Changes to an antibody Fv modelled against a Streptomyces marincola restriction endonuclease

The starting design was an antibody Fv lying across a restriction endonuclease from Streptomyces marincola, or possibly one domain of it.

Target: MVVDLFDVTGNRLIECKRSVTRQSIHAAVAQLLDHRRFLAPTPLLVVLVPGRPRDDLVNLCSSLMIEVVWPDEEGGFMSSFD

Starting design: VH: QVQLQQSGPGLVKPSGTLSLTCAVSGALVSDYAFWSWVRQSPGRGLEWIGGIAPLGFTFYSPSLKSRVTMSVDQPKNQFSLHLTSVTAADTAVYYCARGDPFSAYWGQGTLVTVSS VL: DIQLTQSPSSLSVSVGDRVTITCRASQAIYKRLAWYQQKPGKAPKLLLYAASKLQSGVPSRFSGSGSGTDFTLTISSLQPEDFATYYCQHLNLPWFFGGGTKVEIK

In silico complex, binder last:
Amino acid sequence: MVVDLFDVTGNRLIECKRSVTRQSIHAAVAQLLDHRRFLAPTPLLVVLVPGRPRDDLVNLCSSLMIEVVWPDEEGGFMSSFD
Amino acid sequence: QVQLQQSGPGLVKPSGTLSLTCAVSGALVSDYAFWSWVRQSPGRGLEWIGGIAPLGFTFYSPSLKSRVTMSVDQPKNQFSLHLTSVTAADTAVYYCARGDPFSAYWGQGTLVTVSS
Amino acid sequence: DIQLTQSPSSLSVSVGDRVTITCRASQAIYKRLAWYQQKPGKAPKLLLYAASKLQSGVPSRFSGSGSGTDFTLTISSLQPEDFATYYCQHLNLPWFFGGGTKVEIK
């Protein structure tokens, strides 16, 4: 199974999307939940996007314990879990 | 304020089906939340049974997966648990819960006894 | 599957004592952990979420720490209403609870 990114050290399955639309976030959620089935030990799930999605889409991800990560304006990253 | 009210029979015969319903008020079962069931055998710890996530995803405890189903009734704003082929080991207090994703809202609990 | 080992299984303590309960995950879960309090005959009550964040209405004597595999719940000065059983839970599906810690009067 091919995935966008897997962080071996942190055991993270990372789905990268170029947009923060509902369609992109729904696709990321579905892809993460499908791909995790083939990984052991069970990975932490992350979606990486270019900016903070709408609050309801962040809530969608949070309800499934999927972390949303996006760049800040200063070269670092923001997380929905912070 | 979100409230969860449980209903269902407290006595089930061995090999039968345990069926419980959780009625939701102050929120919608269609909200982006995790609607779960948890049980606790007498004098024992908490055991997660499974839950219904947004977008139609469901997750079940590996030890119960073959015997458990869960469903949502949107018109009635309820979600339900069905556990088949029950034995005395399934005697427990059953709770429904809503998580965002951490479970801040719980039903009142239902003792279900599996006995002849 | 990620196991949680909670210790101790029970504590005998006095009002005013500092109480520390630990929860160890079999693999890194980062901040995907909650703490619950349960009194006999009652549903669990969420105390802490995301390892260290205090749920609304929970007294500030409760605190949590940890971000990888090792997590602690601390009660800085035990009150009479704090005698209960405490559970940790991780939320990296499938979910599991720790075995519980019963905090009893000495």

Residues are numbered sequentially along each chain, not by an antibody scheme, and those of the binder are marked heavy or light. The heavy chain's CDR-H1 and CDR-H2 loops covered a helical face that included target Leu33, Leu60 and Leu64, while CDR-H3 reached target Met65. The light chain sat over the neighbouring strands and loops, where light Arg32 formed a salt bridge with target Glu67.

All structures and effects described here were computed, and none was measured by experiment. Each mutant was built on and compared with the reference, meaning the best design up to that point.

1. Heavy Phe57 to Tyr improved predicted binding, and the mutant became the reference. This CDR-H2 ring had lain against target Ala30 and Leu33, and now lay between Leu33 and Leu64. In CDR-H1, heavy Phe34 gained target Met65 and the backbone made hydrogen bonds to target Ser63, though heavy Tyr32 lost its bond to target Arg22. The new hydroxyl had no evident partner, so the benefit may have come from this reseating.

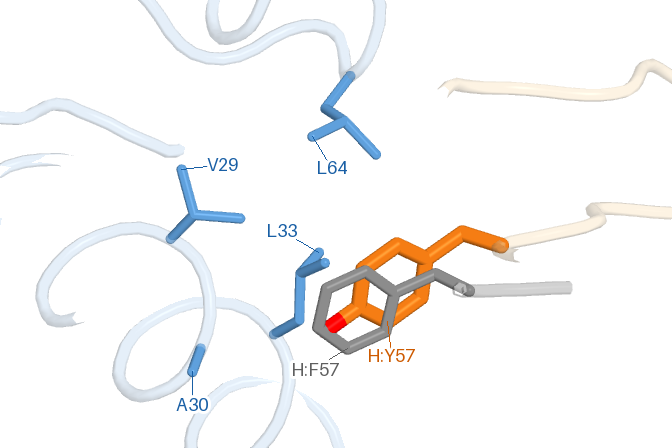
Heavy Phe57 (gray) to Tyr (orange), with target Val29, Ala30, Leu33 and Leu64 in blue. The close-ups each come from a single predicted structure, whose polar contacts are dashed; a bond that most other predictions lack is treated as absent in the text.

2. Heavy Tyr32 to Asn, together with light Asn92 to Val, reduced predicted binding, and neither was kept. The CDR-H1 tyrosine had covered target Asp56, Asn59 and Leu60. Asparagine kept Leu60 and bonded to the Asp56 backbone, but the loop's hydrogen bonds to target Ser63 disappeared. Light Val92, in CDR-L3, still touched target Leu44. Losing the broad ring is a plausible cause, although the two changes cannot be separated here.

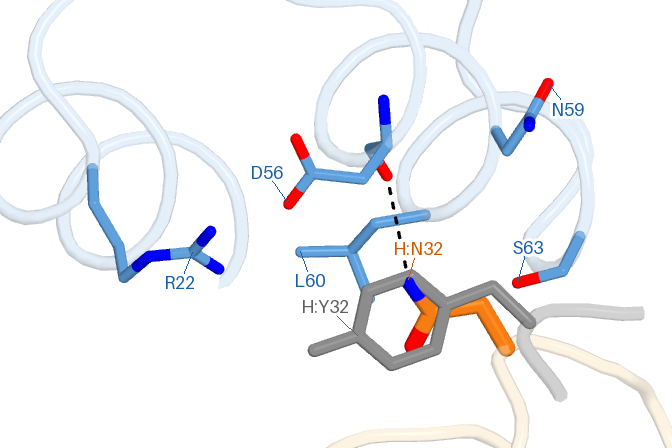
Heavy Tyr32 to Asn, near target Arg22, Asp56, Asn59, Leu60 and Ser63.

3. With heavy Pro54 changed to Ala, the Fv was predicted to bind better, and this became the reference. Alanine kept the CDR-H2 contact with target Leu60 and added a backbone hydrogen bond to target Ser63. Proline has no amide hydrogen to donate, so freeing that group probably helped. Heavy Phe34 and Ala53 also closed onto Ser63, while the CDR-H1 backbone bonds to it were lost, as was a salt bridge from light Lys31 to target Asp82.

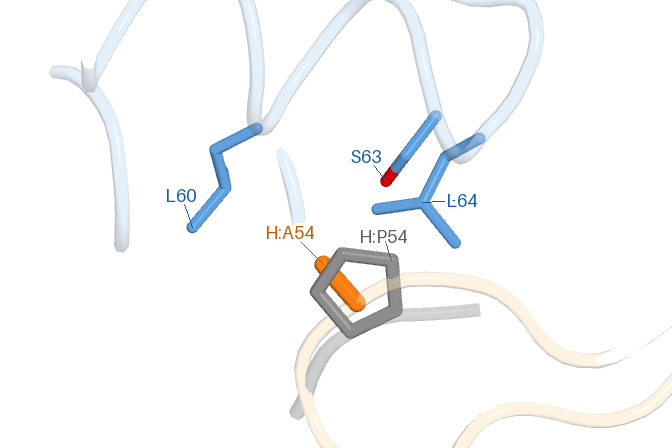
Heavy Pro54 to Ala, beside target Leu60, Ser63 and Leu64.

4. Heavy Tyr32 to Ile made the Fv less likely to bind, by the model, and was dropped. Isoleucine reached target Asn59 and Leu60 but not Asp56, and heavy Phe34, Ala53 and Ala54 lost packing against the same helix. Hydrophobicity alone was apparently not enough. As with asparagine, a shorter side chain seemed unable to cover what the tyrosine had.

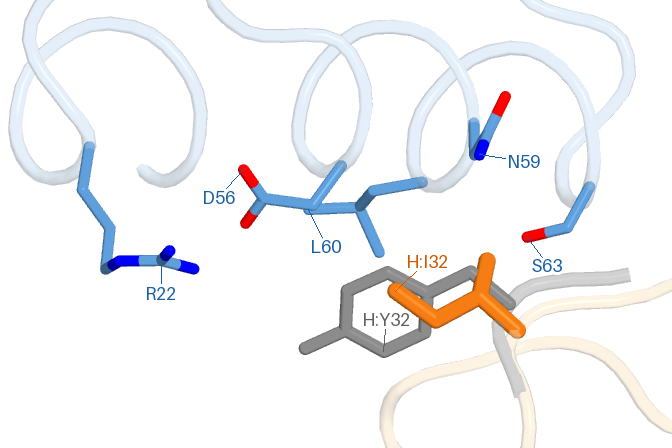
Heavy Tyr32 to Ile, with target Arg22, Asp56, Asn59, Leu60 and Ser63.

5. Changing heavy Phe34 to Ile sharply reduced predicted binding, so the reference stood. Both side chains touched target Ser63 and Met65, and the local contacts do not explain so large an effect. Farther away, light Lys31 regained its salt bridge, but light Tyr30 lost a hydrogen bond to target Arg12 and light Arg32 lost one to the Met65 backbone. The ring may have helped position the light chain.

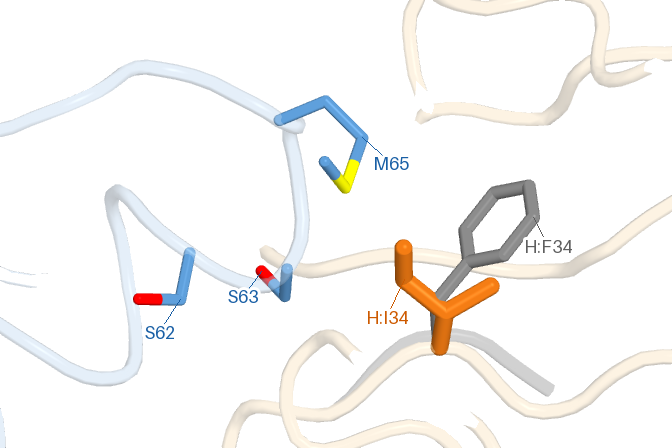
Heavy Phe34 to Ile, next to target Ser62, Ser63 and Met65.

6. The heavy Phe59 to Asn mutant was predicted to bind worse and was set aside. The CDR-H2 phenylalanine had rested on target Leu64, whereas asparagine only grazed target Arg36. Heavy Ala53 also left Leu64, and heavy Ala54 lost both target Leu60 and its bond to target Ser63. A small polar group on this leucine-rich surface probably left the whole loop less well supported.

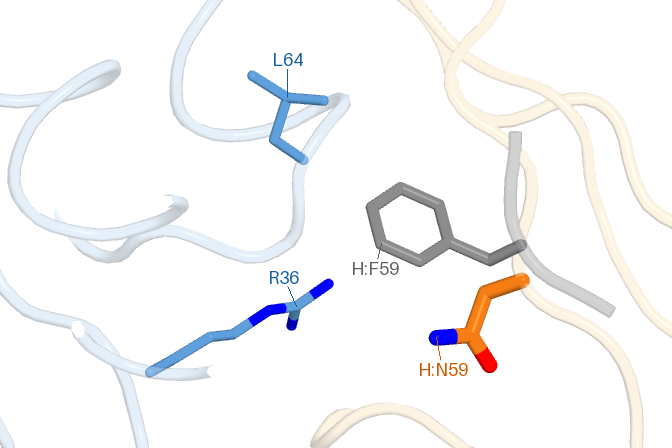
Heavy Phe59 to Asn, near target Arg36 and Leu64.

7. Heavy Leu55 to Val left the Fv much less likely to bind, by the model, and was not retained. Leucine had packed against target Leu60, but valine, a carbon shorter, made only glancing contact with Leu60 and Leu64. Again heavy Ala54 lost its packing and its hydrogen bond. This part of CDR-H2 evidently needed reach as well as a nonpolar surface.

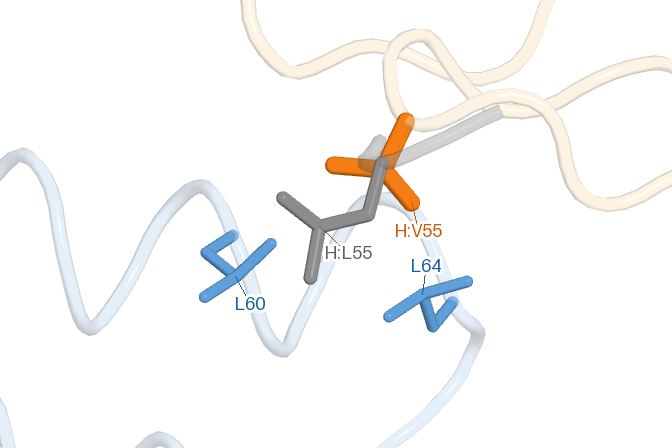
Heavy Leu55 to Val, facing target Leu60 and Leu64.

8. Light Ile29 to Leu and light Arg32 to Gly, both in CDR-L1, greatly reduced predicted binding and were discarded. The mutant could not be placed reliably on the target, so its contacts are unknown. In the reference, light Ile29 only brushed target Leu44. Light Arg32 lay against target Leu44 and Phe81, bonded to the backbone of Leu45 and Met65, and paired with Glu67. Removing that side chain is the likelier cause, though it was not tested alone.

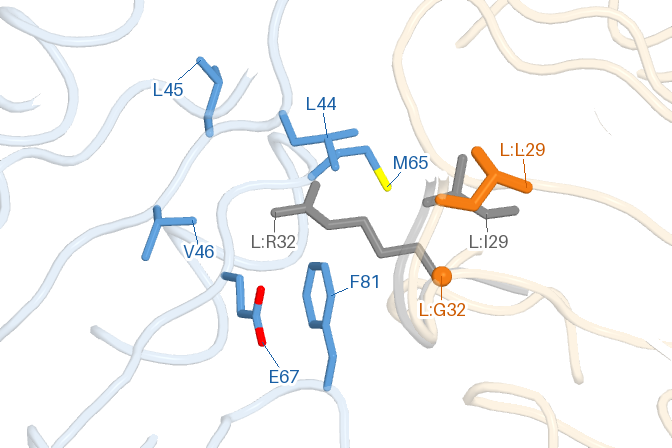
Light Arg32 to Gly and Ile29 to Leu, laid onto the earlier pose, with target Leu44, Leu45, Val46, Met65, Glu67 and Phe81.

9. Light Gln27 to Ser left predicted binding essentially unchanged, and the reference kept glutamine. This CDR-L1 residue had only skimmed target Asn11 and Pro41, and serine made no lasting contact. Heavy Ala54 slipped off target Leu60, but the glutamine at the rim appeared to contribute little.

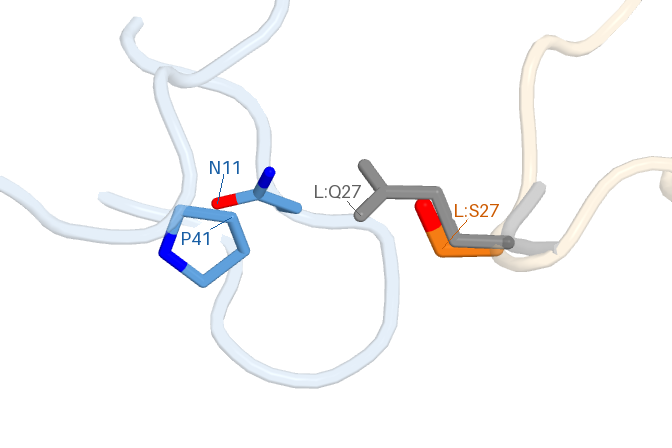
Light Gln27 to Ser, near target Asn11 and Pro41.

10. With light Tyr30 changed to Arg, the Fv was predicted to bind far worse, and the change was rejected. The CDR-L1 tyrosine had lain against target Gly10, Arg12 and Leu44, with a hydrogen bond to Arg12. Arginine kept Leu44 and gained a salt bridge to target Glu67, but brought a positive charge close to Arg12. That repulsion, along with the lost ring contacts, probably outweighed the new pairing.

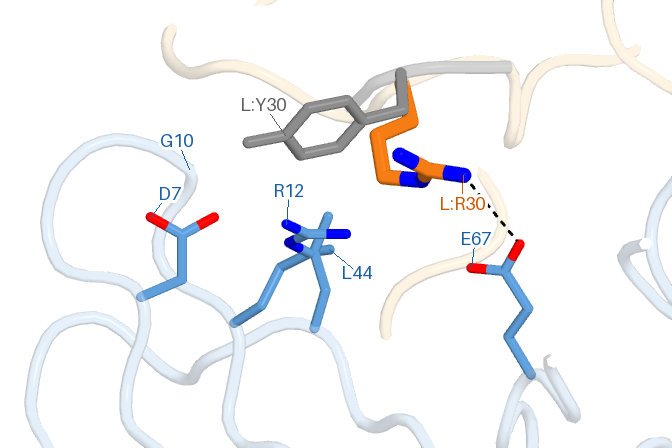
Light Tyr30 to Arg, among target Asp7, Gly10, Arg12, Leu44 and Glu67.

11. Light Arg32 to Lys, combined with light Leu93 to Val, caused a large drop in predicted binding, and neither was carried forward. Lysine preserved the salt bridge to target Glu67 and the contact with Phe81, but lost Leu44 and the bonds to the Leu45 and Met65 backbone. In CDR-L3, light Val93 kept its backbone bond to target Arg36 but no longer reached Met65. Arginine's branched set of hydrogen bond donors may matter beyond its charge, although the valine could share the blame.

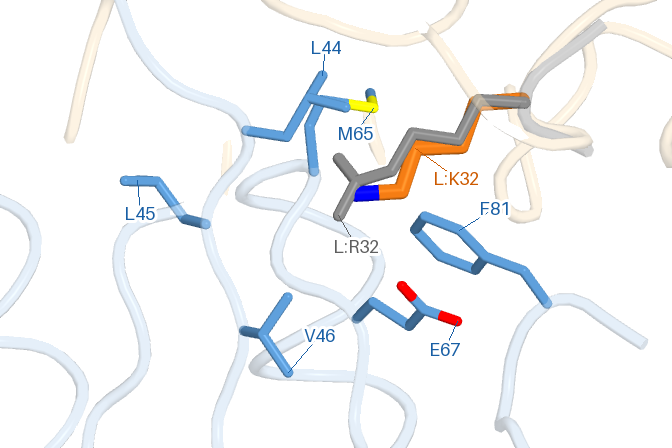
Light Arg32 to Lys, with target Leu44, Leu45, Val46, Met65, Glu67 and Phe81.

12. Predicted binding was about the same after light Tyr30 to Asp, so tyrosine stayed. Aspartate gave up the ring's packing and sat near the like charge of target Glu67, but formed a salt bridge with target Arg12. This reversed the charge pattern of the arginine mutant. Together they suggest that getting along with Arg12 mattered more here than pairing with Glu67.

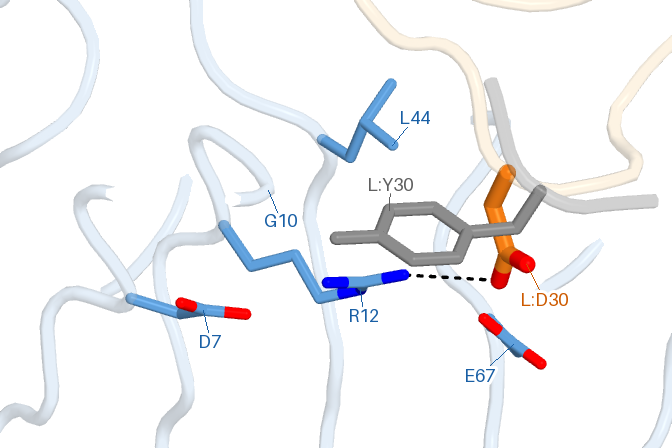
Light Tyr30 to Asp, among target Asp7, Gly10, Arg12, Leu44 and Glu67.

13. Heavy Phe102 to Arg, with light Trp95 to Pro, improved predicted binding, and both entered the reference. The CDR-H3 phenylalanine had hardly met target Phe81, whereas arginine hydrogen bonded to the backbone of the terminal Asp82. In CDR-L3, proline kept the tryptophan's contact with target Met65. Heavy Leu55 gained target His26, light Gln27 bonded to the target Thr42 backbone, and light Asn92 moved its bond from Thr42 to Pro43, while heavy Pro101 left Met65. A long polar side chain plausibly suited the acidic terminus, but neither change can be credited alone.

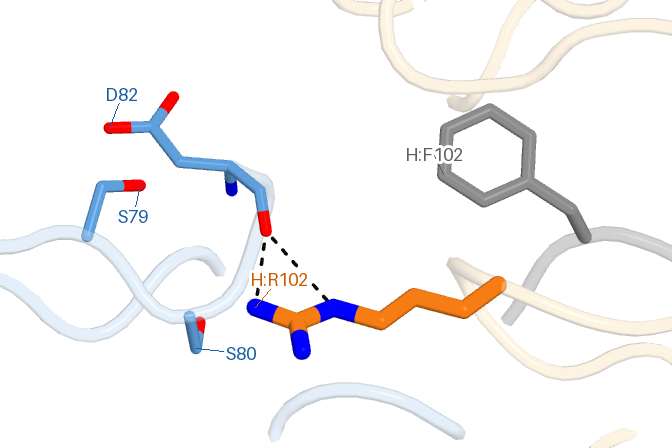
Heavy Phe102 to Arg, with the old binder laid onto the new pose, near target Ser79, Ser80 and Asp82.

14. The mutant with heavy Tyr57 to Val and light Pro95 to Ala was less likely to bind, by the model, and was not kept. Valine held target Leu64 but fell short of Leu33, and alanine lost steady contact with target Met65. Heavy Leu55 also left target His26, although light Tyr30 gained a bond to target Asp7. Both changes removed nonpolar contact, and either could account for the result.

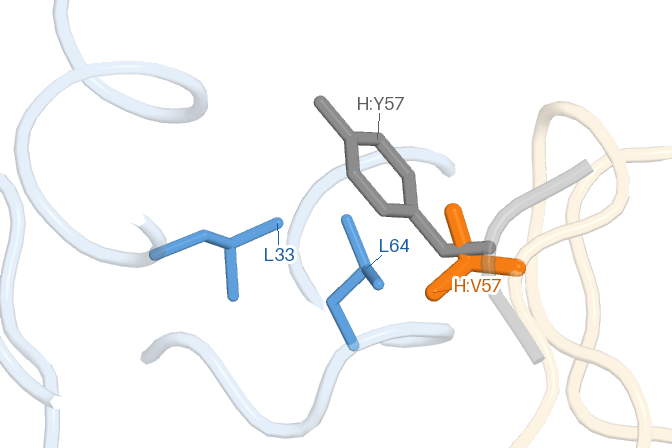
Heavy Tyr57 to Val, beside target Leu33 and Leu64.

15. Heavy Pro101 to Ser made no real difference to predicted binding, and proline remained. Serine kept this CDR-H3 position against target Phe81 while losing Ser62. Neither that contact nor the rigidity of proline seemed essential.

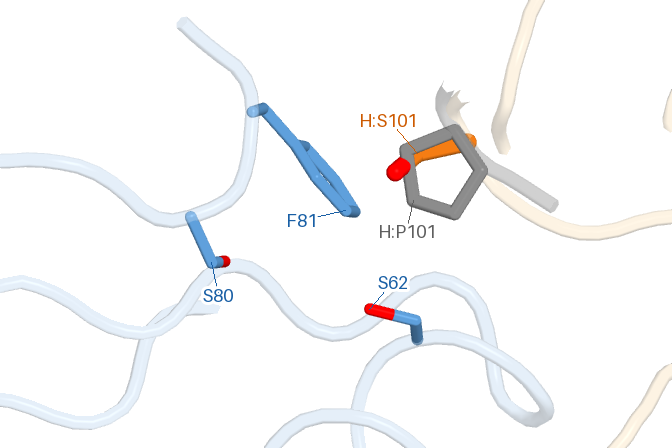
Heavy Pro101 to Ser, near target Ser62, Ser80 and Phe81.

16. Light Asn92 to Tyr was predicted to bind much worse and was dropped. The ring kept target Leu44 and added Phe81, but the asparagine's hydrogen bond to the Pro43 backbone was gone. Heavy Pro101 lost Phe81, heavy Arg102 lost its bond to target Asp82, and heavy Ala53 came off target Ser63. The bulky ring may have displaced CDR-H3 from the target's tail.

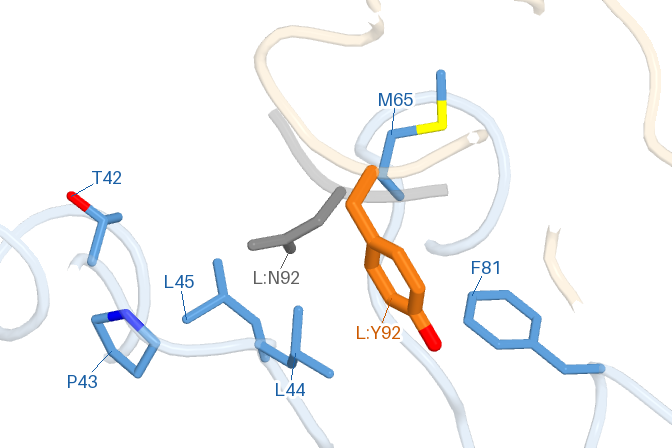
Light Asn92 to Tyr, with target Thr42, Pro43, Leu44, Leu45, Met65 and Phe81.

The best design was mutant 13, which carried heavy Pro54 to Ala, Phe57 to Tyr and Phe102 to Arg, plus light Trp95 to Pro. It was predicted to bind far better than the start, and its interface was modelled with confidence.

Final design: VH: QVQLQQSGPGLVKPSGTLSLTCAVSGALVSDYAFWSWVRQSPGRGLEWIGGIAALGYTFYSPSLKSRVTMSVDQPKNQFSLHLTSVTAADTAVYYCARGDPRSAYWGQGTLVTVSS VL: DIQLTQSPSSLSVSVGDRVTITCRASQAIYKRLAWYQQKPGKAPKLLLYAASKLQSGVPSRFSGSGSGTDFTLTISSLQPEDFATYYCQHLNLPPFFGGGTKVEIK

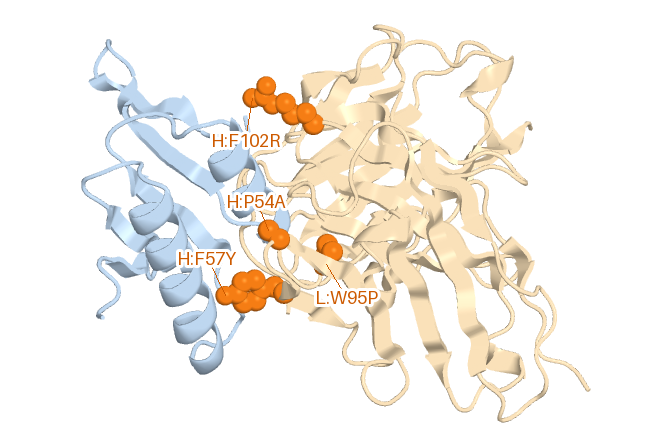
The final complex, with the target pale blue, the binder pale orange and the side chains that differ from the start as orange spheres.

On the target's helical face, the predictions favor large side chains: aromatics at heavy 32, 34, 57 and 59, and leucine at heavy 55, together covering target Leu33, Leu60, Leu64 and Met65. At heavy 54 they favor alanine, whose backbone can bond to target Ser63. On the strand side they favor arginine at light 32, engaging target Glu67 and the nearby backbone, and at light 30 a partner for target Arg12, either tyrosine or aspartate. Asparagine at light 92 suits the target backbone at Pro43, and heavy Arg102 with light Pro95 is favored as a pair. Light 27 and heavy 101 tolerate serine. The predictions argue against shortening the side chains over the leucines, placing a positive charge beside target Arg12, or putting a bulky ring at light 92.